Engineer: The target is a bacterial DUF2917 domain-containing protein: MTTTPAAPQLSRHLPNGVSLAVYDRSKKLAGDRWLVRLQCEVEVQVGDEFWLQAGPMEAGLGARIREKIGNILRYHVDQQRTFVAEADRPTVVAGLLHGIEASTLPYFEAPRFPAGLFARRFAECKAQCLAEDRDRAADLAAAAEDDGPADFSHCFTD

The starting design is an 88-residue minibinder: GRVRFEQRFEDGDVTVVVFVYDNGEPVIRLDPGNASREQREEFLRNLKARLAAVPDEYLSPGQKEEVLLFAAYNLGPDQDEITRLLNQ

Here is the predicted structure of the unmutated complex.
């Protein structure tokens, strides 16, 4: 029994560069009751225009941020209904898909959505890099103290 | 990735769950239940304040805005109302 990726319920490539796929991630709860869940997966290719948006920065930091972000920005949202009767499941799925097309798509289609997503991811990755630098500085300071006066004699193993 | 933060926002039938992975990517899960228009609007007003109360180290201001905007688009009944709720 291999699990084969299910075909998406909806797939779109939007004019602003967003790729959207909606998957049925429903699961049976008990008896004839279901959790109906549609997962929206969003991808944006990271092109040069985004890095221009970021502006100039120290080359080493820039390379680290590029490595963390990679070539694709991803975003996930779910729409769900719980305790859905088996007989009602097709209708509920259709209703959620209609709601996604009517309400969720406009959010992803906004011209500024991709730039906003990149800006948030960039800020997060930059903060991670700075935190890593602070941790490294703290580790080096701790190592320097360990190499100090001979009050550390109890830690000799060889 | 691994989830580094998870927060559940619940009021009546409406639930929003936010997951943030180690790489900083959020996942937003919405269940409006059988909430009326008025219940959805009240949830959105309360959600704004509740997101503000989450420390920024767990959800950045940008992530909080993203959650609120997504919830407003999907809980609001129309575009004029979404705009009104977001501007309150």
């Amino acid at each position: 029994m291999t699990t084969t990726p299910a075909a998406p319920q909806l797939s779109r490539h939007l004019p602003n560069g967003v790729s959207l796929a909606v998957y049925d991630r429903s699961k049976k709860l008990a008896g004839d009751r279901w959790l109906v869940r549609l997962q929206c997966e969003v991808e944006v290719q990271v092109g040069d225009e985004f890095w221009l948006q970021a502006g100039p920065m120290e080359a080493g930091l820039g390379a680290r941020i590029r490595e963390k972000i990679g070539n694709i920005l991803r975003y996930h949202v779910d729409q769900q209904r719980t305790f859905v009767a088996e007989a009602d499941r097709p209708t509920v799925v259709a209703g959620l898909l209609h709601g996604i097309e009517a309400s969720t798509l406009p959010y992803f289609e906004a011209p500024r959505f991709p730039a906003g997503l990149f800006a948030r991811r960039f800020a997060e990755c930059k903060a991670q890099c700075l935190a890593e630098d602070r941790d490294r500085a703290a580790d080096l300071a701790a190592a320097a103290e360990d190499d100090g006066p001979a009050d550390f004699s109890h830690c000799f193993t060889d | 990735g691994r989830v580094r933060f998870e927060q559940r926002f619940e009021d009546g039938d409406v639930t929003v769950v936010v997951f943030v992975y180690d790489n900083g990517e959020p996942v937003i899960r919405l269940d409006p239940g059988n909430a009326s228009r008025e219940q959805r609007e009240e949830f959105l007003r309360n959600l704004k304040a509740r997101l503000a109360a989450v420390p920024d180290e767990y959800l950045s201001p940008g992530q909080k805005e993203e959650v609120l905007l997504f919830a407003a688009y999907n809980l609001g009944p129309d575009q004029d109302e979404i705009t009104r709720l977001l501007n309150q």

Where do they meet?

Analyst: The binder's third strand pairs with the target strand from His76 to Gln80. Its second helix lies against target Val77, Pro106 and Tyr107, with the charged Arg120, Arg121 and Glu124 to one side. Every structure and outcome here is computed rather than measured.

Engineer: Could G62W with E66I weaken the interaction?

Analyst: Yes, predicted binding falls sharply. Binder Gly62 grazes target Arg120, while Glu66 forms a salt bridge with it and a hydrogen bond with target Tyr75. Isoleucine can make neither, and tryptophan may crowd the site, but the design has no reliable pose to confirm this.

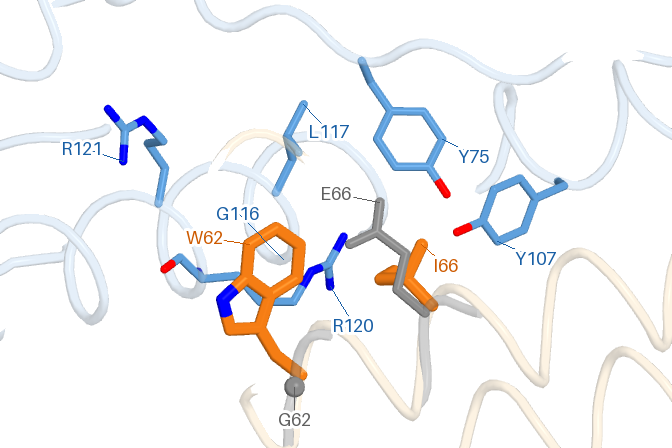
G62W and E66I overlaid on the earlier pose, with old side chains gray, new ones orange and target residues, including Tyr75 and Arg120, blue. Only one of the repeated predictions is pictured each time, with dashes for its possible hydrogen bonds; a bond that most other predictions lack is treated as absent in the text.

Engineer: In which direction do P26Y and R29Y push binding?

Analyst: Far downward, by prediction. Binder Pro26 only brushes the target, but Arg29 forms a salt bridge with target Asp78. Losing that charge may matter, though the new binding mode is uncertain.

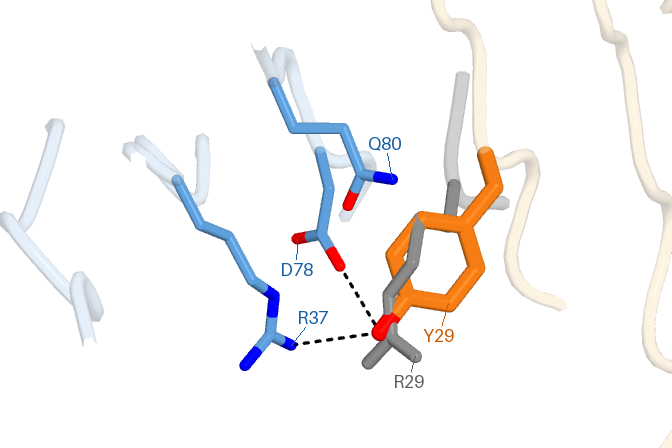
R29Y beside target Arg37, Asp78 and Gln80.

Engineer: Does E25N with L30E improve binding, or is it a liability?

Analyst: It's a large predicted liability. Binder Glu25 rests against target Arg121, and Leu30 pairs through its backbone with target Asp78 and Gln80. A shorter residue at 25 or an acid near Asp78 could be responsible; the model cannot place this design convincingly.

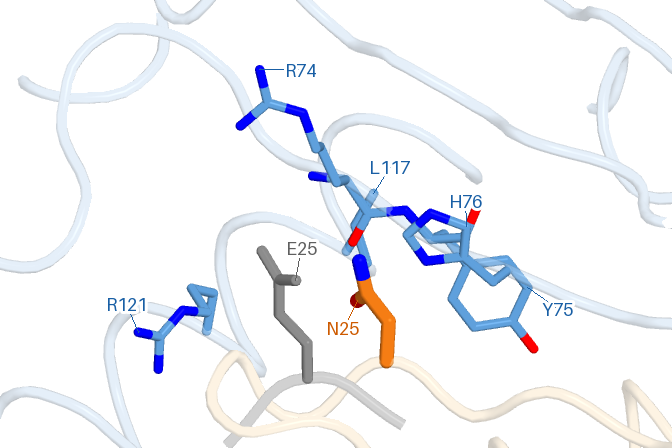
E25N overlaid on the earlier pose, near target Arg74, His76 and Arg121.

Engineer: Could P32E with K48R weaken the interaction?

Analyst: Unlikely; it is predicted to strengthen it greatly, and this design becomes the baseline. Binder Pro32 leans on target Arg81, whereas Glu32 only skims Gln80 and Arg81. Position 48 has no lasting contact either way. Binder Asn74 gains contact with target Ser103, and binder Asp22 loses a hydrogen bond. These shifts don't explain so large a gain.

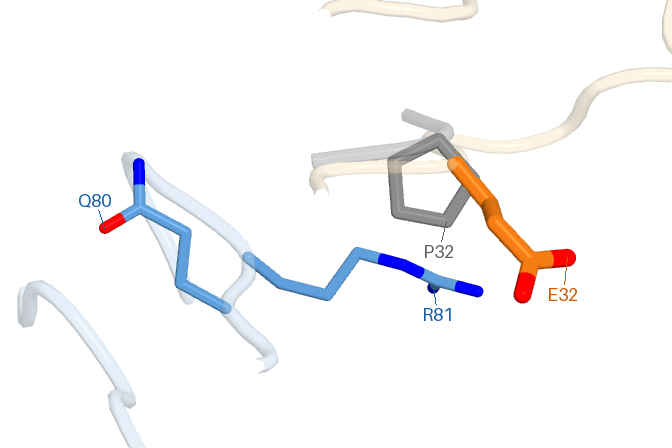
P32E beside target Gln80 and Arg81.

Engineer: Which way do E66F and Y73F push binding?

Analyst: Steeply downward in the model. Binder Phe66 reaches target Tyr75, Val77, Tyr107 and Phe108 but gives up the Arg120 salt bridge. Phe73 keeps the tyrosine's contacts, while neighbouring Asn74 loses its packing against target Ser103 and Thr104. Extra hydrophobic contact apparently doesn't compensate.

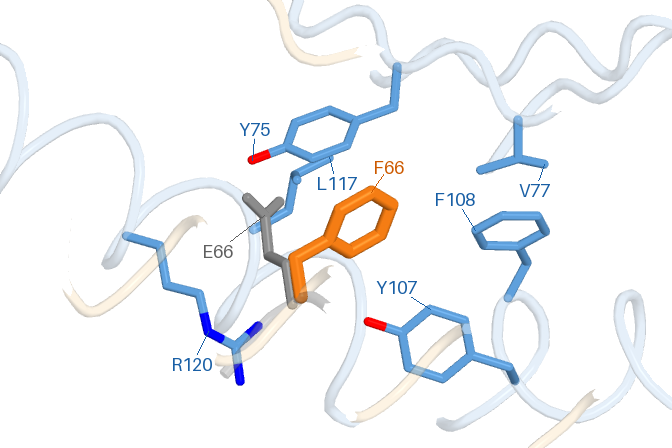
E66F among target Tyr75, Tyr107, Phe108 and Arg120.

Engineer: Is R29F with L86F an improvement or a liability?

Analyst: A severe liability, as computed, with no dependable pose. Binder Leu86 scarcely reaches target Arg112, whereas replacing Arg29 again removes the bridge to target Asp78. That makes position 29 the likelier cause, without isolating it.

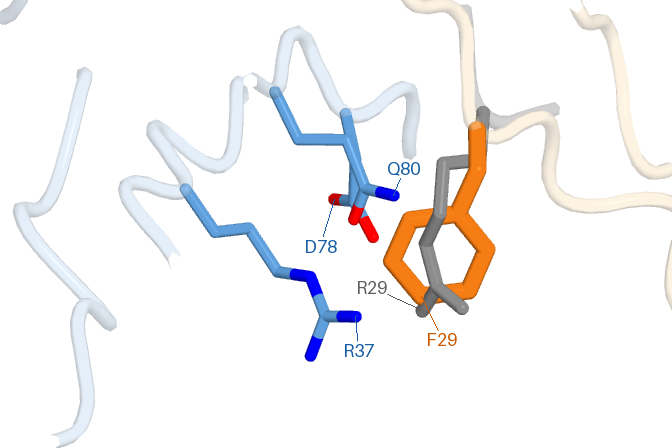
R29F overlaid on the earlier pose, near target Arg37, Asp78 and Gln80.

Engineer: Might P26L with A71L weaken binding?

Analyst: Unlikely; predicted binding improves, and both join the baseline. Binder Pro26 grazes target His76, while Leu26 settles against Tyr75; leucine may also suit a strand better. Position 71 makes no steady target contact before or after. Elsewhere, binder Glu66 gains a hydrogen bond to target Tyr107, and binder Asp31 to the target's Thr82 backbone.

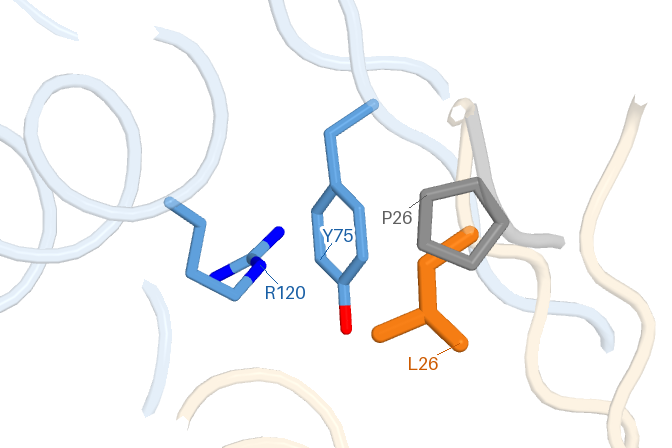
P26L beside target Tyr75 and Arg120.

Engineer: In which direction do E65R and L86V move binding?

Analyst: Upward, by prediction, so both are carried forward. Unlike the leucine, binder Val86 nestles against target Arg112 and hydrogen-bonds to it through its backbone. Position 65 stays without lasting contact. Binder Gly24 and Gln63 gain contacts with target Arg121 and Glu124 respectively, although binder Leu26 leaves target Tyr75 and binder Arg4 loses its bridge to Glu124. Either replacement could contribute.

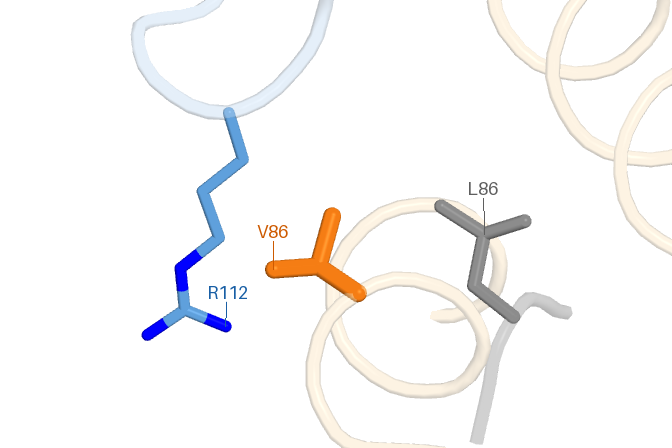
L86V beside target Arg112, with the old binder overlaid on the new pose.

Engineer: Do G62Q and E66Y help or hurt?

Analyst: They are expected to hurt badly, and no clear pose emerges. Binder Glu66 bonds with target Tyr107 and Arg120, and Gly62 lies close to that arginine. Larger, uncharged residues may fit this space poorly.

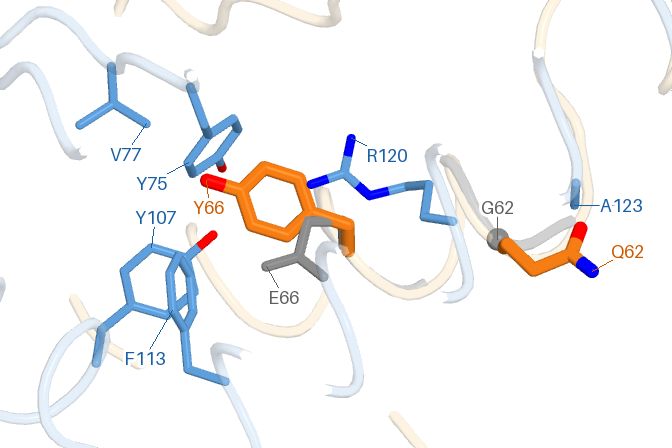
E66Y and G62Q overlaid on the earlier pose, near target Tyr75, Tyr107 and Arg120.

Engineer: Could I28Y with Y73V weaken the interaction?

Analyst: Yes, greatly, in the prediction. Binder Tyr28 keeps isoleucine's contact with target Val77 and adds hydrogen bonds to Tyr75 and His76. But binder Val73 meets only target Ser103, abandoning Pro106 and Tyr107, and binder Asn74 loses its packing. Removing the ring at 73 plausibly loosens the helix's hold.

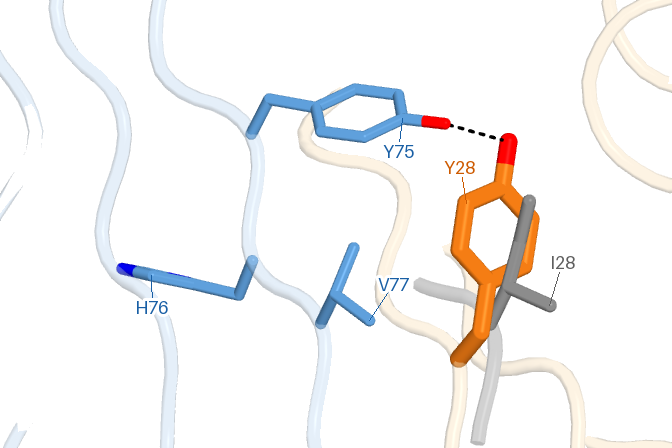
I28Y beside target Tyr75, His76 and Val77.

Engineer: Where do S60Y and E66D push binding?

Analyst: Downward, as modelled. Binder Tyr60 meets target Glu124 more fully than serine does. Binder Asp66 keeps the bridge to target Arg120 but loses Tyr107, suggesting that aspartate is too short to serve both. Binder Gly24 also loses its bond to target Arg121.

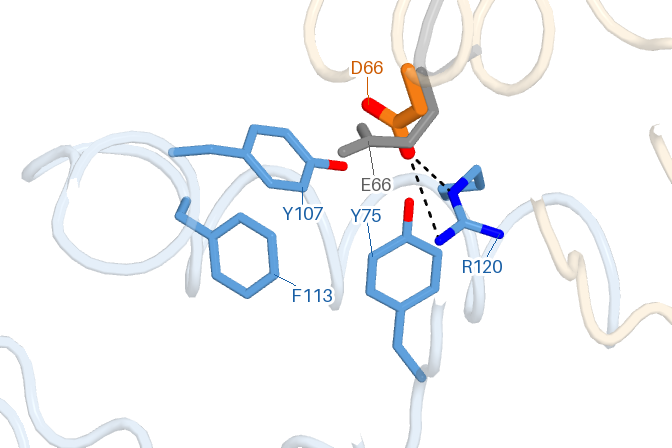
E66D near target Tyr107 and Arg120.

Engineer: Does L26I with E66R improve binding, or is it a liability?

Analyst: It's a major predicted liability, leaving the pose unresolved. The change at binder position 26 is conservative and at a marginal contact. Arg66, however, puts a positive charge where glutamate pairs with target Arg120, so repulsion is a reasonable inference.

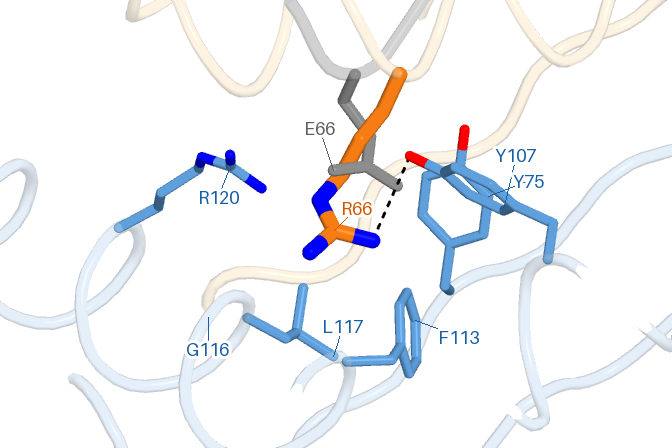
E66R near target Tyr75, Tyr107 and Arg120.

Engineer: Could L26V with R29P weaken binding?

Analyst: Yes, the computed drop is large, with no trustworthy pose. Binder Leu26 touches the target only lightly. Proline at 29 removes the bridge to target Asp78 and probably distorts the strand between binder Ile28 and Leu30, which both pair with the target backbone.

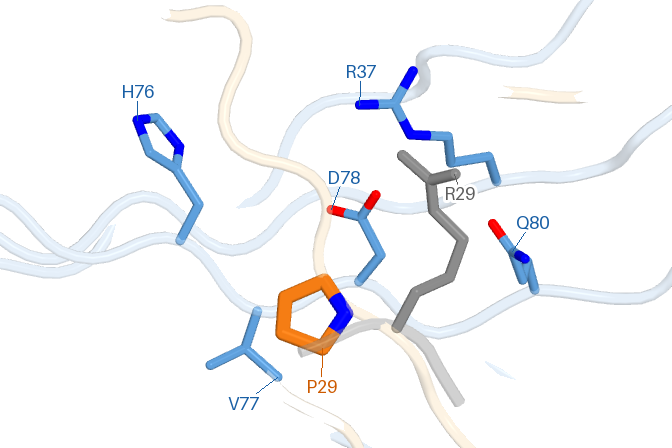
R29P near target Arg37, Asp78 and Gln80.

Engineer: In which direction do L30K and Q63M push binding?

Analyst: Nowhere much; the prediction stays about level, and the baseline stands. Binder Lys30 keeps the backbone pairing and adds a hydrogen bond to target Gln79, while Met63 loses glutamine's bond to target Glu124. Binder Arg4 regains its bridge to Glu124 as binder Glu66 loses its own to target Arg120. Gains may offset losses, and that bridge alone seems not to explain the preference for glutamate at 66.

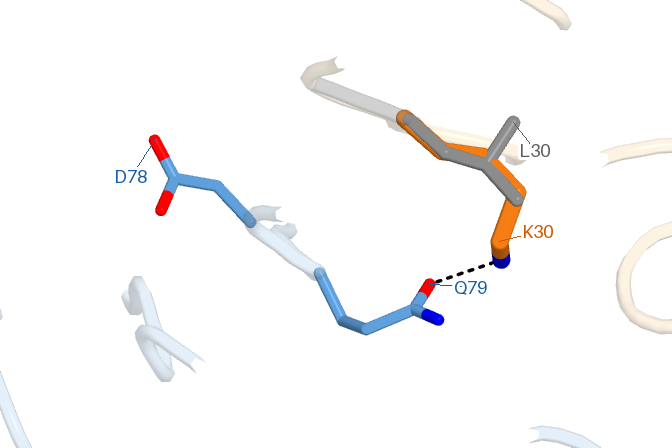
L30K beside target Asp78 and Gln79.

Engineer: Is D22N with F70Q a benefit or a liability?

Analyst: A large liability, by prediction. Binder position 22 loses only a faint contact with target Gln128. Binder Gln70 still touches target Val77 and Tyr107 and adds a hydrogen bond to Tyr75, but an amide probably suits that hydrophobic patch less than a ring does. Binder Asn74 also loses its bond to target Gln79.

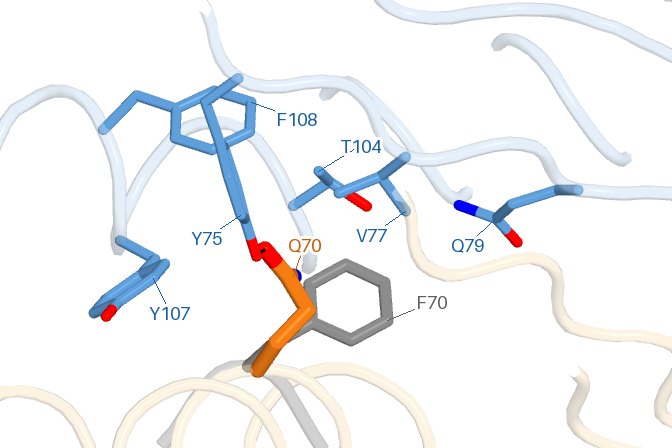
F70Q among target Tyr75, Val77, Gln79 and Tyr107.

Engineer: Which design is best overall?

Analyst: The one carrying P26L, P32E, K48R, E65R, A71L and L86V. It is predicted to bind far better than the start, with a confidently modelled interface: GRVRFEQRFEDGDVTVVVFVYDNGELVIRLDEGNASREQREEFLRNLRARLAAVPDEYLSPGQKREVLLFLAYNLGPDQDEITRLVNQ

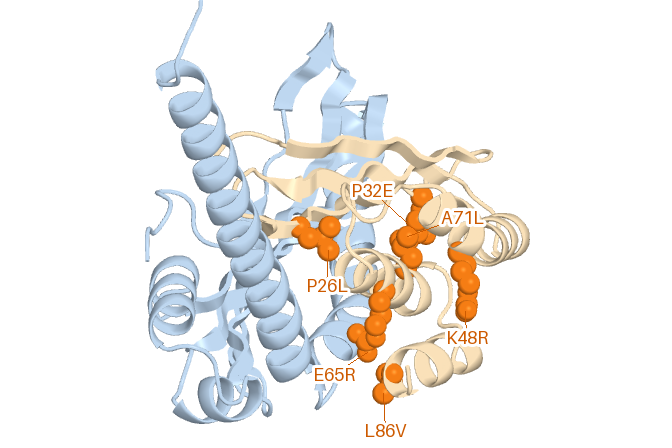
The final complex, with the target pale blue, the binder pale orange and side chains that differ from the start as orange spheres.

Engineer: So what does this target want from a binder?

Analyst: The predictions favor a strand whose positions 28 and 30 pair with the backbone of target Asp78 and Gln80, with Ile28 against target Val77 and Arg29 bridging to Asp78. On the binder helix, they favor Glu66, which reaches both target Tyr107 and Arg120, and aromatic Phe70 and Tyr73 over target Val77, Pro106 and Tyr107. Polar Asn74 completes that face by bonding to target Gln79 and Thr104.

The predicted gains come with changes outside this core, including binder Leu26, Glu32 and Val86. The disfavored designs put an aromatic or proline at 29, a hydrophobic, aromatic, positive or shorter residue at 66, a polar one at 70, or a small one at 73. Because every replacement comes paired with another, each single-position preference remains an inference.